# Reshaping a Minibinder for a Bacteroidota Outer Membrane Protein

The target is an outer membrane protein with a beta-barrel domain, from Bacteroidota. Its sequence, possibly just one domain, is: MKRILLLSILLISSISGFSQEKGWALGAKIGDPSGLNIRHYLNNDKNAIEVNVGVYGGIWGLRSNYKDGAFDGAGFSFSGVYLWHNEMTTNLKNYYGFGAQFTSRSYYVPDGTGKKEIPTTGLGGLGQVGIEYFLPSSPISIFLEAGAYVELVPSILYFHPQGGGGVRLNF

The starting minibinder, 79 residues long, is: ESEEEKRERMQRLEEKAVATIVKTVVENAKIIYKARKYYYDNGYDDEEIEDYYYRVAGKAIGNIVSTTLKNIYLLEAAQ

Structure prediction before any mutation:
């Protein structure tokens, strides 16, 4: 196990140095949703395409009104976002972007003395902004991110704020 | 200070900043999780318990954000 971890670290380090011209990033985010992302930089790192997978309800689990009930449980999200980056300092960038998000969640409706769980899927738009600090001595960056999901189907006008922070490995 | 001494100093500062941020995230995430569980178990329709949860969650998020931004500032200032 330790030897496999060490070999993995060495391999990742080699790939990072090799792929500097067209950079990639693999990230982990804690928030709502929490999950993993992969980013591919374009146009001299001015732009990027990012794909996210995440789960709702882990750490946060906040109630959010939906139709005749509320989201109050775990869920899944998948998103794709196109990003614009601005350099603030040599190591600090902000970014903003727009994209689409698919969600698979259950909402709960009162049912006498209990709650009835209704599974649903949603598709909508996603906007996000963030700041990202690139550590000068390693390929790691740290970020804070906020955004909003606006559902188009099935529940047009449903709005869900999203956000979190985490780290990215840049290679 | 030499370039090598600066590099070693910055590396130590980076390691400390990351450790501080991670520790803050873990501690405040545990606080949020416990408060959410209490709210879910006891206060689903109780406005006072719901209000308590939002205050605890808001403060915990604020600690995470504030600690992250403070450490980014310290690293930038140490350059």
């Amino acid at each position: 196990m330790k030897r496999i971890l060490l070999l993995s670290i060495l391999l990742i380090s080699s790939i990072s140095g090799f792929s500097q011209e067209k950079g990639w990033a693999l990230g982990a985010k804690i928030g709502d949703p929490s999950g993993l992302n992969i980013r591919h930089y374009l146009n001299n790192d001015k732009n990027a395409i990012e794909v996210n997978v995440g789960v709702y309800g882990g750490i946060w689990g906040l109630r959010s009104n939906y139709k005749d009930g509320a989201f109050d449980g775990a869920g899944f999200s998948f998103s794709g976002v196109y990003l614009w980056h601005n350099e603030m300092t040599t190591n600090l960038k902000n970014y903003y972007g727009f994209g689409a998000q698919f969600t698979s969640r259950s909402y709960y409706v009162p049912d006498g003395t209990g709650k009835k769980e209704i599974p649903t899927t949603g598709l909508g738009g996603l906007g996000q902004v963030g700041i990202e600090y690139f550590l000068p001595s390693s390929p790691i960056s740290i970020f804070l991110e906020a955004g909003a999901y606006v559902e188009l189907v099935p529940s047009i006008l449903y709005f869900h704020p999203q956000g979190g922070g985490g780290v990215r490995l840049n290679f | 200070e030499s370039e090598e001494e600066k590099r070693e100093r910055m590396q130590r500062l980076e390691e400390k900043a990351v450790a501080t941020i991670v520790k803050t995230v873990v501690e405040n995430a545990k606080i949020i999780y416990k408060a959410r569980k209490y709210y879910y178990d006891n206060g689903y329709d109780d406005e006072e318990i719901e209000d308590y949860y939002y205050r605890v969650a808001g403060k915990a998020i604020g600690n995470i954000v504030s600690t992250t931004l403070k450490n980014i500032y310290l690293l930038e200032a140490a350059q």

Nothing here rests on measurement: every structure and outcome is predicted.

Where do the two meet? The binder's two helices lie along target strands bearing Thr89, Tyr133, Ile142 and Leu144. They also reach target loops around Ile59 to Leu62, Asp72, and Leu135 to Ser137. Each step applies substitutions chosen by a script to the current lead, the best design so far, and is judged against it.

## Ile61Phe

Binder Ile61, in helix 2, rests against target Trp60. What does an aromatic ring do here?

The variant is about as likely to bind, by the model, and the starting design remains the current lead. Phe61 meets target Ile59 instead, while binder Ala29 loses Ile59 and binder Tyr40 loses target Asp72. The ring seems to rearrange the packing without improving it.

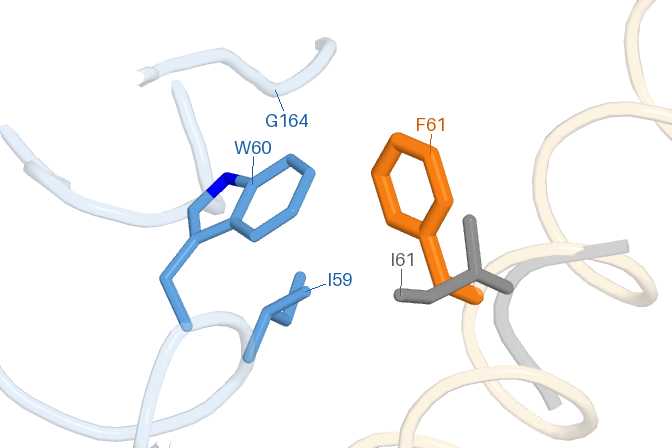
Ile61Phe, with the old side chain in gray, the new in orange, and target Ile59, Trp60 and Gly164 in blue. These views use one predicted model apiece and draw its polar contacts as dashes; some don't hold up in repeat predictions, and the text doesn't count them.

## Ile72Val

Binder Ile72, in helix 2, lies against target Tyr133. How much difference does one carbon fewer make?

The substitution is computed to be unfavorable and is dropped. The binder cannot be placed reliably, so new contacts are unknown. Perhaps valine is too short to fit snugly against the ring.

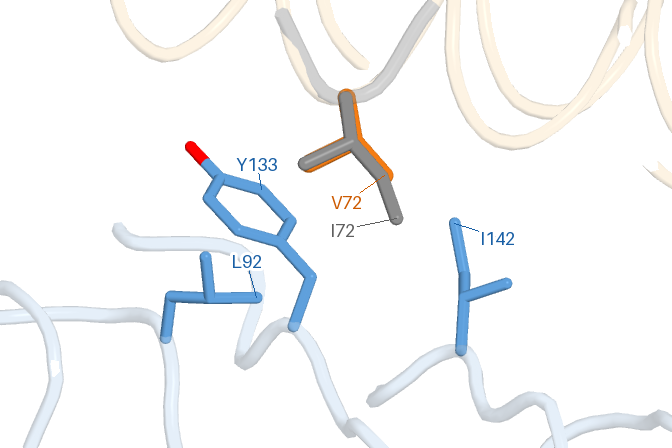
Ile72Val beside target Leu92, Tyr133 and Ile142.

## Glu76Ala

Binder Glu76, late in helix 2, touches and hydrogen-bonds to target Thr89 and Tyr133. What happens with only a methyl group there?

This variant is far less likely to bind, by the model, and is discarded. No dependable arrangement emerges. Alanine probably gives up the hydrogen bonds while offering too little surface in exchange.

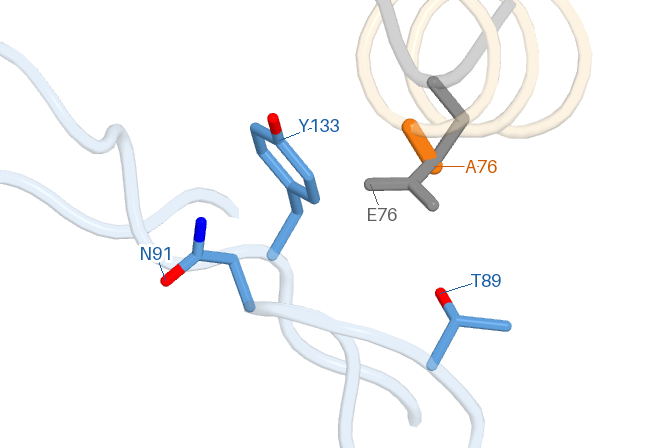
Glu76Ala with target Thr89, Asn91 and Tyr133.

## Glu76Ser

What if serine, with its hydroxyl, takes binder Glu76's place beside target Thr89 and Tyr133?

The change is computed to be strongly unfavorable, so the current lead stands. The binder's placement is uncertain. Serine can hydrogen-bond, but it likely lacks the reach and bulk this spot needs.

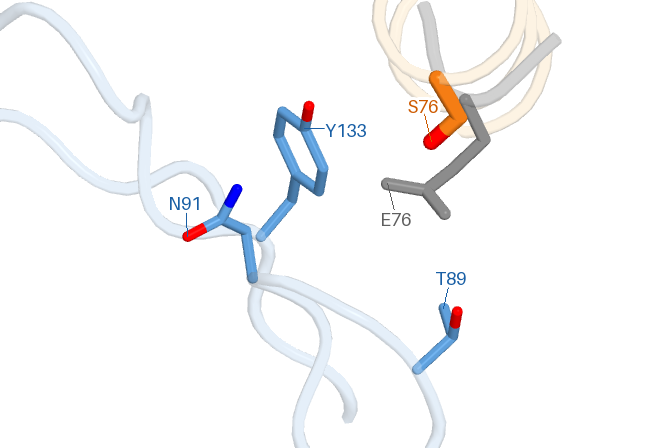
Glu76Ser near target Thr89, Asn91 and Tyr133.

## Glu14Ser

Binder Glu14, in helix 1, lies along target Leu135, Pro136 and Ser137, hydrogen-bonding to Ser137's backbone and side chain. How does serine fare here?

By the model, the variant is much less likely to bind, and it is set aside. It has no trustworthy position on the target. A side chain this short may be unable to span the gap to the loop.

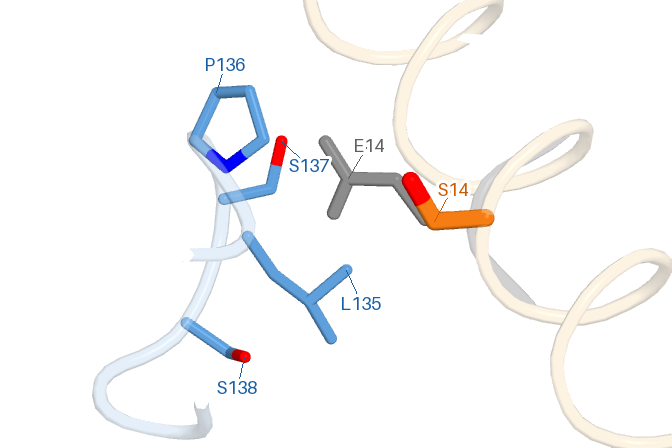
Glu14Ser, laid onto the earlier design's pose, with target Leu135, Pro136 and Ser137.

## Ala29Ile + Arg36Leu

In binder helix 1, Ala29 touches target Ile59 and Arg36 touches target Gly61. What comes of making both more hydrophobic?

The pair is computed to be roughly neutral and is not kept. Ile29 now meets target Ile30, and Leu36 meets target Leu62. Binder Tyr39 also gains Leu62, Tyr53 hydrogen-bonds to target Ile59's backbone, and Tyr54 moves from target Leu62 to Trp60. Meanwhile, binder Ile32 and Tyr40 lose target Trp60 and Asp72, respectively. Gains and losses plausibly cancel.

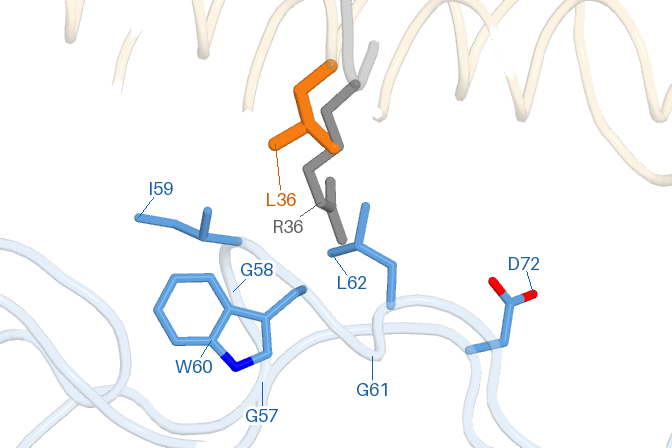
Arg36Leu with target Gly57 through Leu62 and Asp72.

## Glu14Gln + Ile61Val

Binder Glu14 holds the target's Ser137 loop, while binder Ile61 contacts target Trp60. What if the first loses its charge and the second a carbon?

Together they are computed to be strongly unfavorable, and neither is retained. The complex is too uncertain to read, and this step alone cannot divide the blame.

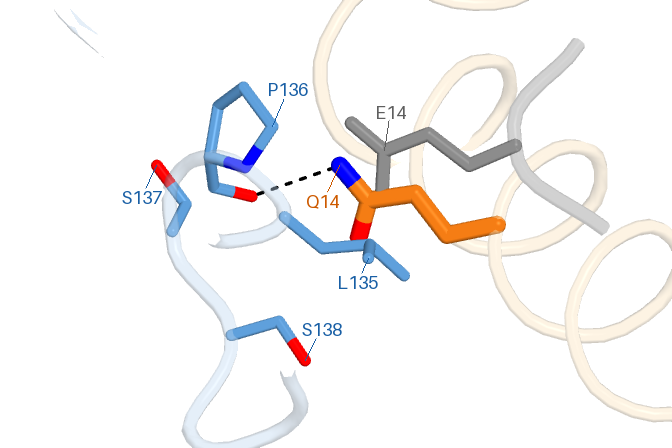
Glu14Gln beside target Leu135 through Ser138.

## Glu76His

Binder Glu76 hydrogen-bonds to target Thr89 and Tyr133. How does histidine's polar ring compare?

The variant is far less likely to bind, by the model, and is dropped. No reliable interface appears. The rigid ring may fit poorly here despite its capacity for hydrogen bonding.

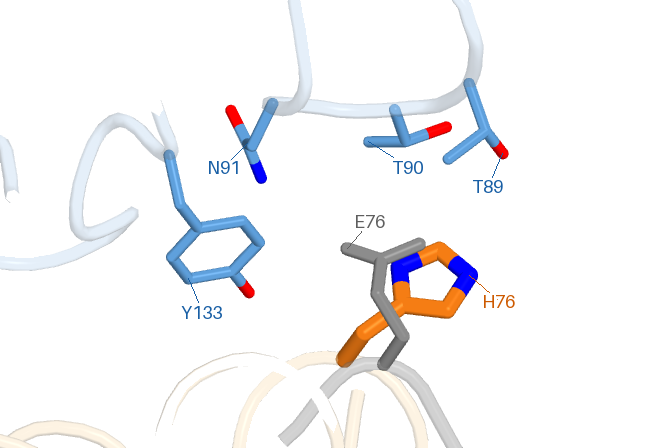
Glu76His with target Thr89, Thr90, Asn91 and Tyr133.

## Arg36Lys + Glu76Ala

Binder Arg36 sits against target Gly61, and binder Glu76 against target Thr89 and Tyr133. What happens when a charge-preserving swap accompanies the alanine?

The combination is computed to be highly unfavorable and is discarded, with its contacts unresolved. Glu76Ala was very costly alone and could explain this, so we learn little about lysine.

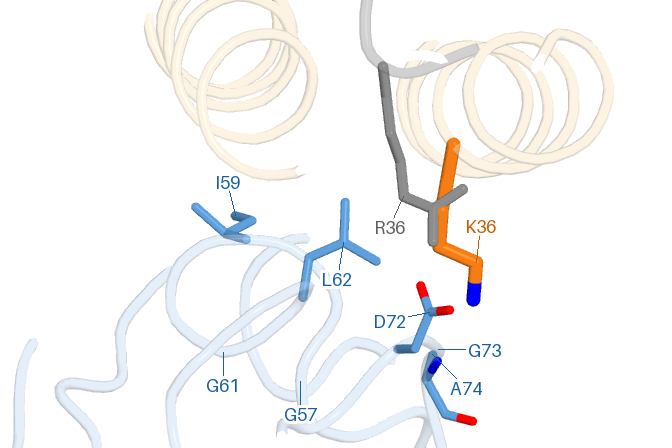
Arg36Lys near target Gly57, Gly61, Leu62 and Asp72.

## Glu14Gln

Binder Glu14 hydrogen-bonds to target Ser137. What does the similarly sized glutamine do on its own?

It leaves the design much less likely to bind, by the model, and is not kept. The binder finds no convincing placement. Since serine and glutamine both fare badly, the loop probably favors the charged carboxylate, a strong hydrogen-bond acceptor. This substitution could also account for the earlier result with Ile61Val.

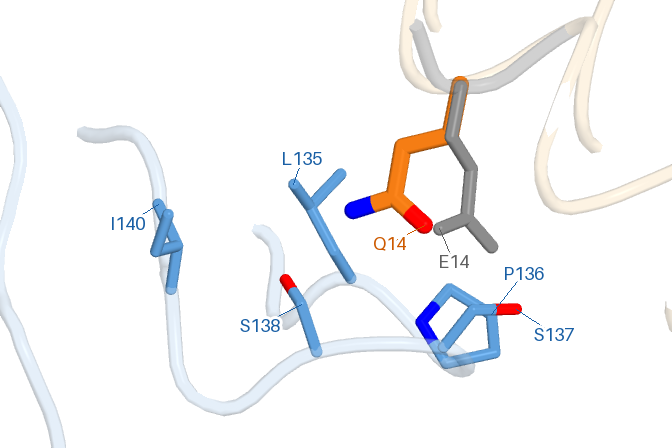
Glu14Gln, laid onto the earlier design's pose, with target Leu135 through Ser138 and Ile140.

## Tyr40His

Binder Tyr40, in helix 1, leans on target Asp72. What follows from a smaller ring?

The substitution is computed to be about neutral, and tyrosine stays. His40 only grazes target Asp72 and Lys115, suggesting that close packing here contributes little in this design.

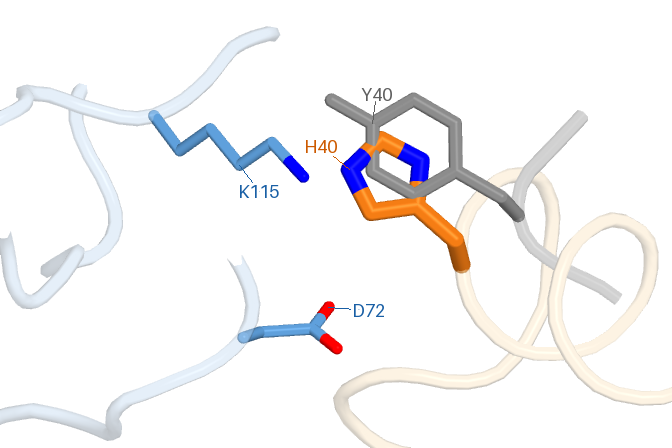
Tyr40His with target Asp72 and Lys115.

## Leu75Phe

Binder Leu75, in helix 2, contacts target Tyr133. What if that ring is offered an aromatic partner?

By the model, the variant is far less likely to bind, so the starting design is still the current lead. Its contacts cannot be assigned with confidence. Phenylalanine may be too bulky for the space leucine fills.

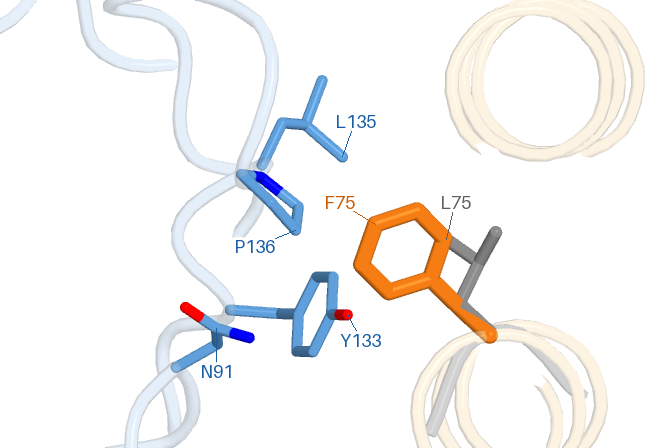
Leu75Phe, laid onto the earlier design's pose, with target Asn91, Tyr133, Leu135 and Pro136.

## Ile32Asp + Glu76Val

Binder Ile32, in helix 1, touches target Ile59 and Trp60, while binder Glu76 bonds to target Thr89 and Tyr133. What happens when one site gains a charge and the other loses one?

This design is far more likely to bind, by the model, and becomes the current lead, carrying both substitutions forward. Asp32 touches target Trp60 and hydrogen-bonds to its backbone. Val76 nestles among target Thr89, Leu92 and Tyr133. Binder Gln79 now meets target Thr90 and bonds to its backbone, while binder Ala29 loses target Ile59.

Aspartate plausibly satisfies an exposed backbone amide. Valine may replace glutamate's hydrogen bonds with compact nonpolar packing that alanine, serine and histidine cannot supply. Neither substitution is tested alone, so the credit belongs to the pair.

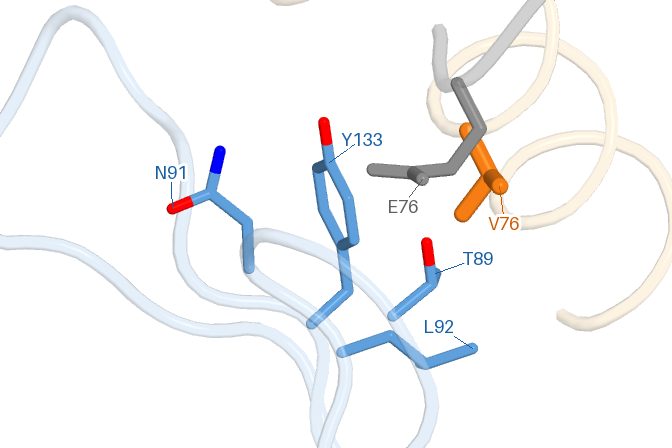
Glu76Val among target Thr89, Asn91, Leu92 and Tyr133.

## Tyr53Ala + Tyr54Leu

Both binder tyrosines, in helix 2, contact target Leu62, and Tyr54 now also hydrogen-bonds to target Arg63's backbone. What does replacing both rings do?

The pair is computed to be strongly unfavorable and is dropped. Ala53 and Leu54 scarcely reach Leu62. Binder Arg36 loses its hold on target Gly57 and Gly61, and binder Tyr44 loses target Asp72. Binder Ala29 regains target Ile59 and binder Asp46 forms a salt bridge with target Lys115, apparently without compensating. At least one ring probably helps seat this loop.

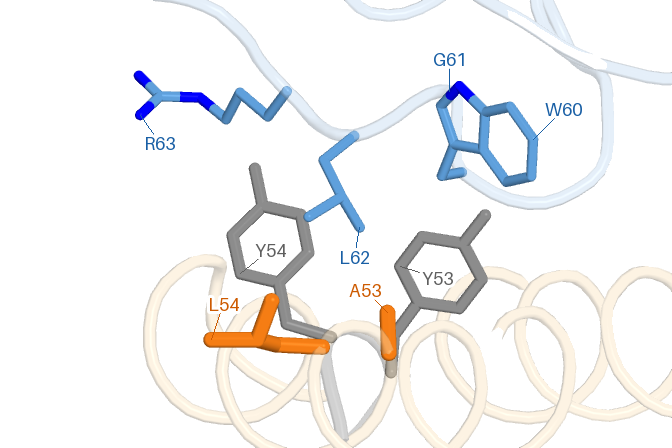
Tyr53Ala + Tyr54Leu beside target Trp60 through Arg63.

## Val25Thr

Binder Val25, in helix 1, has no lasting contact with the target. What comes of exchanging a methyl for a hydroxyl?

The substitution is computed to be favorable and joins the current lead. Thr25 rests against target Ile30, while binder Tyr44 loses target Asp72. The new contact may help, though it does not explain why threonine outdoes the similarly shaped valine.

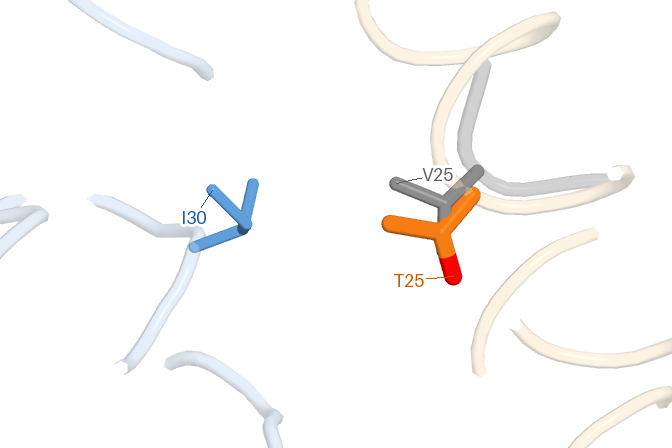
Val25Thr with target Ile30.

## Arg36Ala + Val76Phe

Binder Arg36 now hydrogen-bonds to the backbone of target Gly57 and Gly58 and touches Gly57 and Gly61. Binder Val76 meets target Thr89, Leu92 and Tyr133. What if the first shrinks and the second grows?

The variant is much less likely to bind, by the model, and is discarded. No credible arrangement is found. Alanine cannot make arginine's bonds, and phenylalanine may crowd its site; either or both could be responsible.

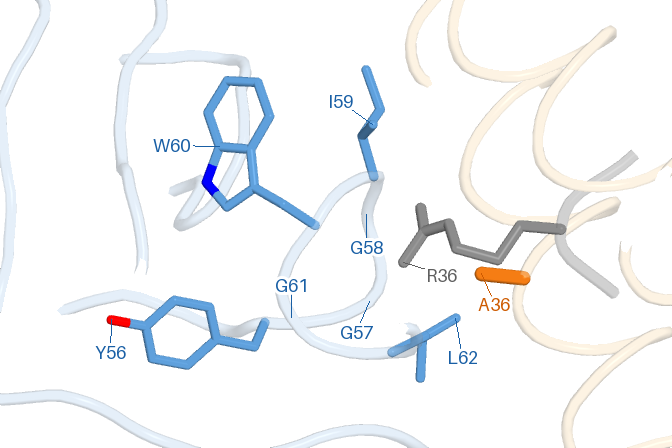
Arg36Ala with target Tyr56 through Leu62.

## Arg7Leu + Val76Asn

Binder Arg7, early in helix 1, just brushes target Ser137, while binder Val76 sits among target Thr89, Leu92 and Tyr133. What happens when the first turns nonpolar and the second polar?

The pair is computed to be highly unfavorable, leaving the current lead unchanged. Leu7 still only brushes Ser137. Asn76 hydrogen-bonds to Thr89 but loses valine's packing. Binder Gln79 lets go of target Thr90, although binder Tyr44 gains target Arg63. The contacts point toward position 76, but Arg7Leu cannot be cleared.

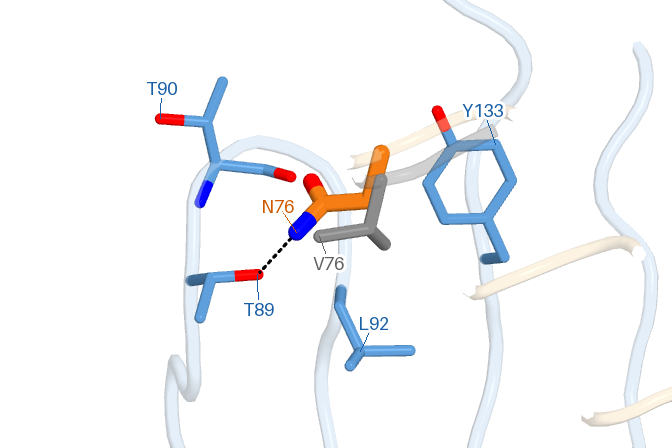
Val76Asn near target Thr89, Thr90, Leu92 and Tyr133.

## Tyr53Leu

Binder Tyr53 lies against target Leu62. How does leucine do there, with binder Tyr54 left in place?

The variant is about equally likely to bind, by the model, and is not adopted. Leu53 makes no persistent contact, and binder Tyr44 loses target Lys115. However, binder Val18, Ala29 and Tyr33 gain target Ile142, Ile59 and Gly58, respectively. The ring at 53 thus seems dispensable, hinting that the earlier double substitution suffered from losing Tyr54, although alanine at 53 is never tested alone.

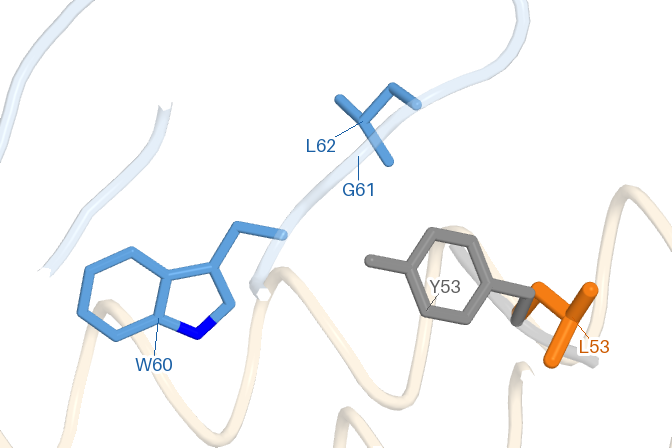
Tyr53Leu with target Trp60, Gly61 and Leu62.

## Val25Thr + Ile32Asp + Glu76Val

The best design overall carries these three substitutions. By the model, it is far more likely to bind than the start, and its interface is predicted with confidence.

Its sequence is: ESEEEKRERMQRLEEKAVATIVKTTVENAKIDYKARKYYYDNGYDDEEIEDYYYRVAGKAIGNIVSTTLKNIYLLVAAQ

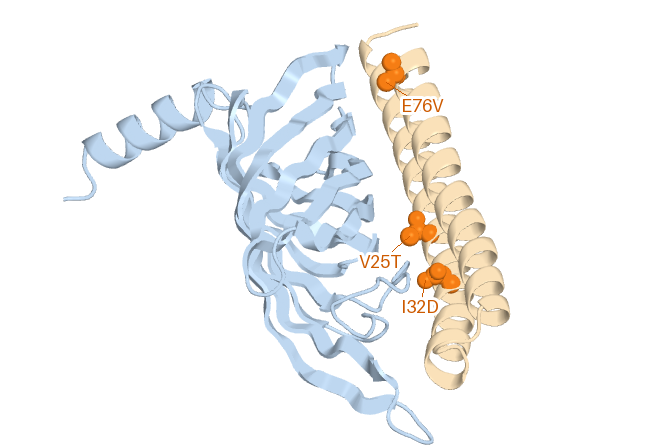
The whole final complex, with the target pale blue, the binder pale orange, and side chains that differ from the start as orange spheres.

## What does this target want from a binder?

Along the strands, the predictions favor closely fitted, mostly nonpolar side chains. Binder Ile72, Leu75 and Val76 gather around target Tyr133, where trimming 72 or enlarging 75 is disfavored. At 76, the best result comes with valine, introduced alongside Asp32. Alanine, serine and histidine are disfavored there, and phenylalanine and asparagine are suspect from paired substitutions. Threonine is preferred to valine at binder position 25, beside target Ile30. Binder Ile21 covers target Ile142, and binder Val65, Thr68 and Leu69 cover target Leu144, though none of these is varied.

At the loops, the predictions favor polar groups that reach the backbone: binder Glu14 to target Ser137, Asp32 to Trp60, Arg36 to Gly57 and Gly58, and Gln79 to Thr90. The evidence is clearest for glutamate at 14, where even glutamine should be avoided. It is weaker for Arg36, which gives way to leucine in one neutral pair, and Gln79 is untested. Near target Leu62, the predictions favor keeping binder Tyr54 and warn against removing both tyrosines, while binder positions 40, 53 and 61 each tolerate some change.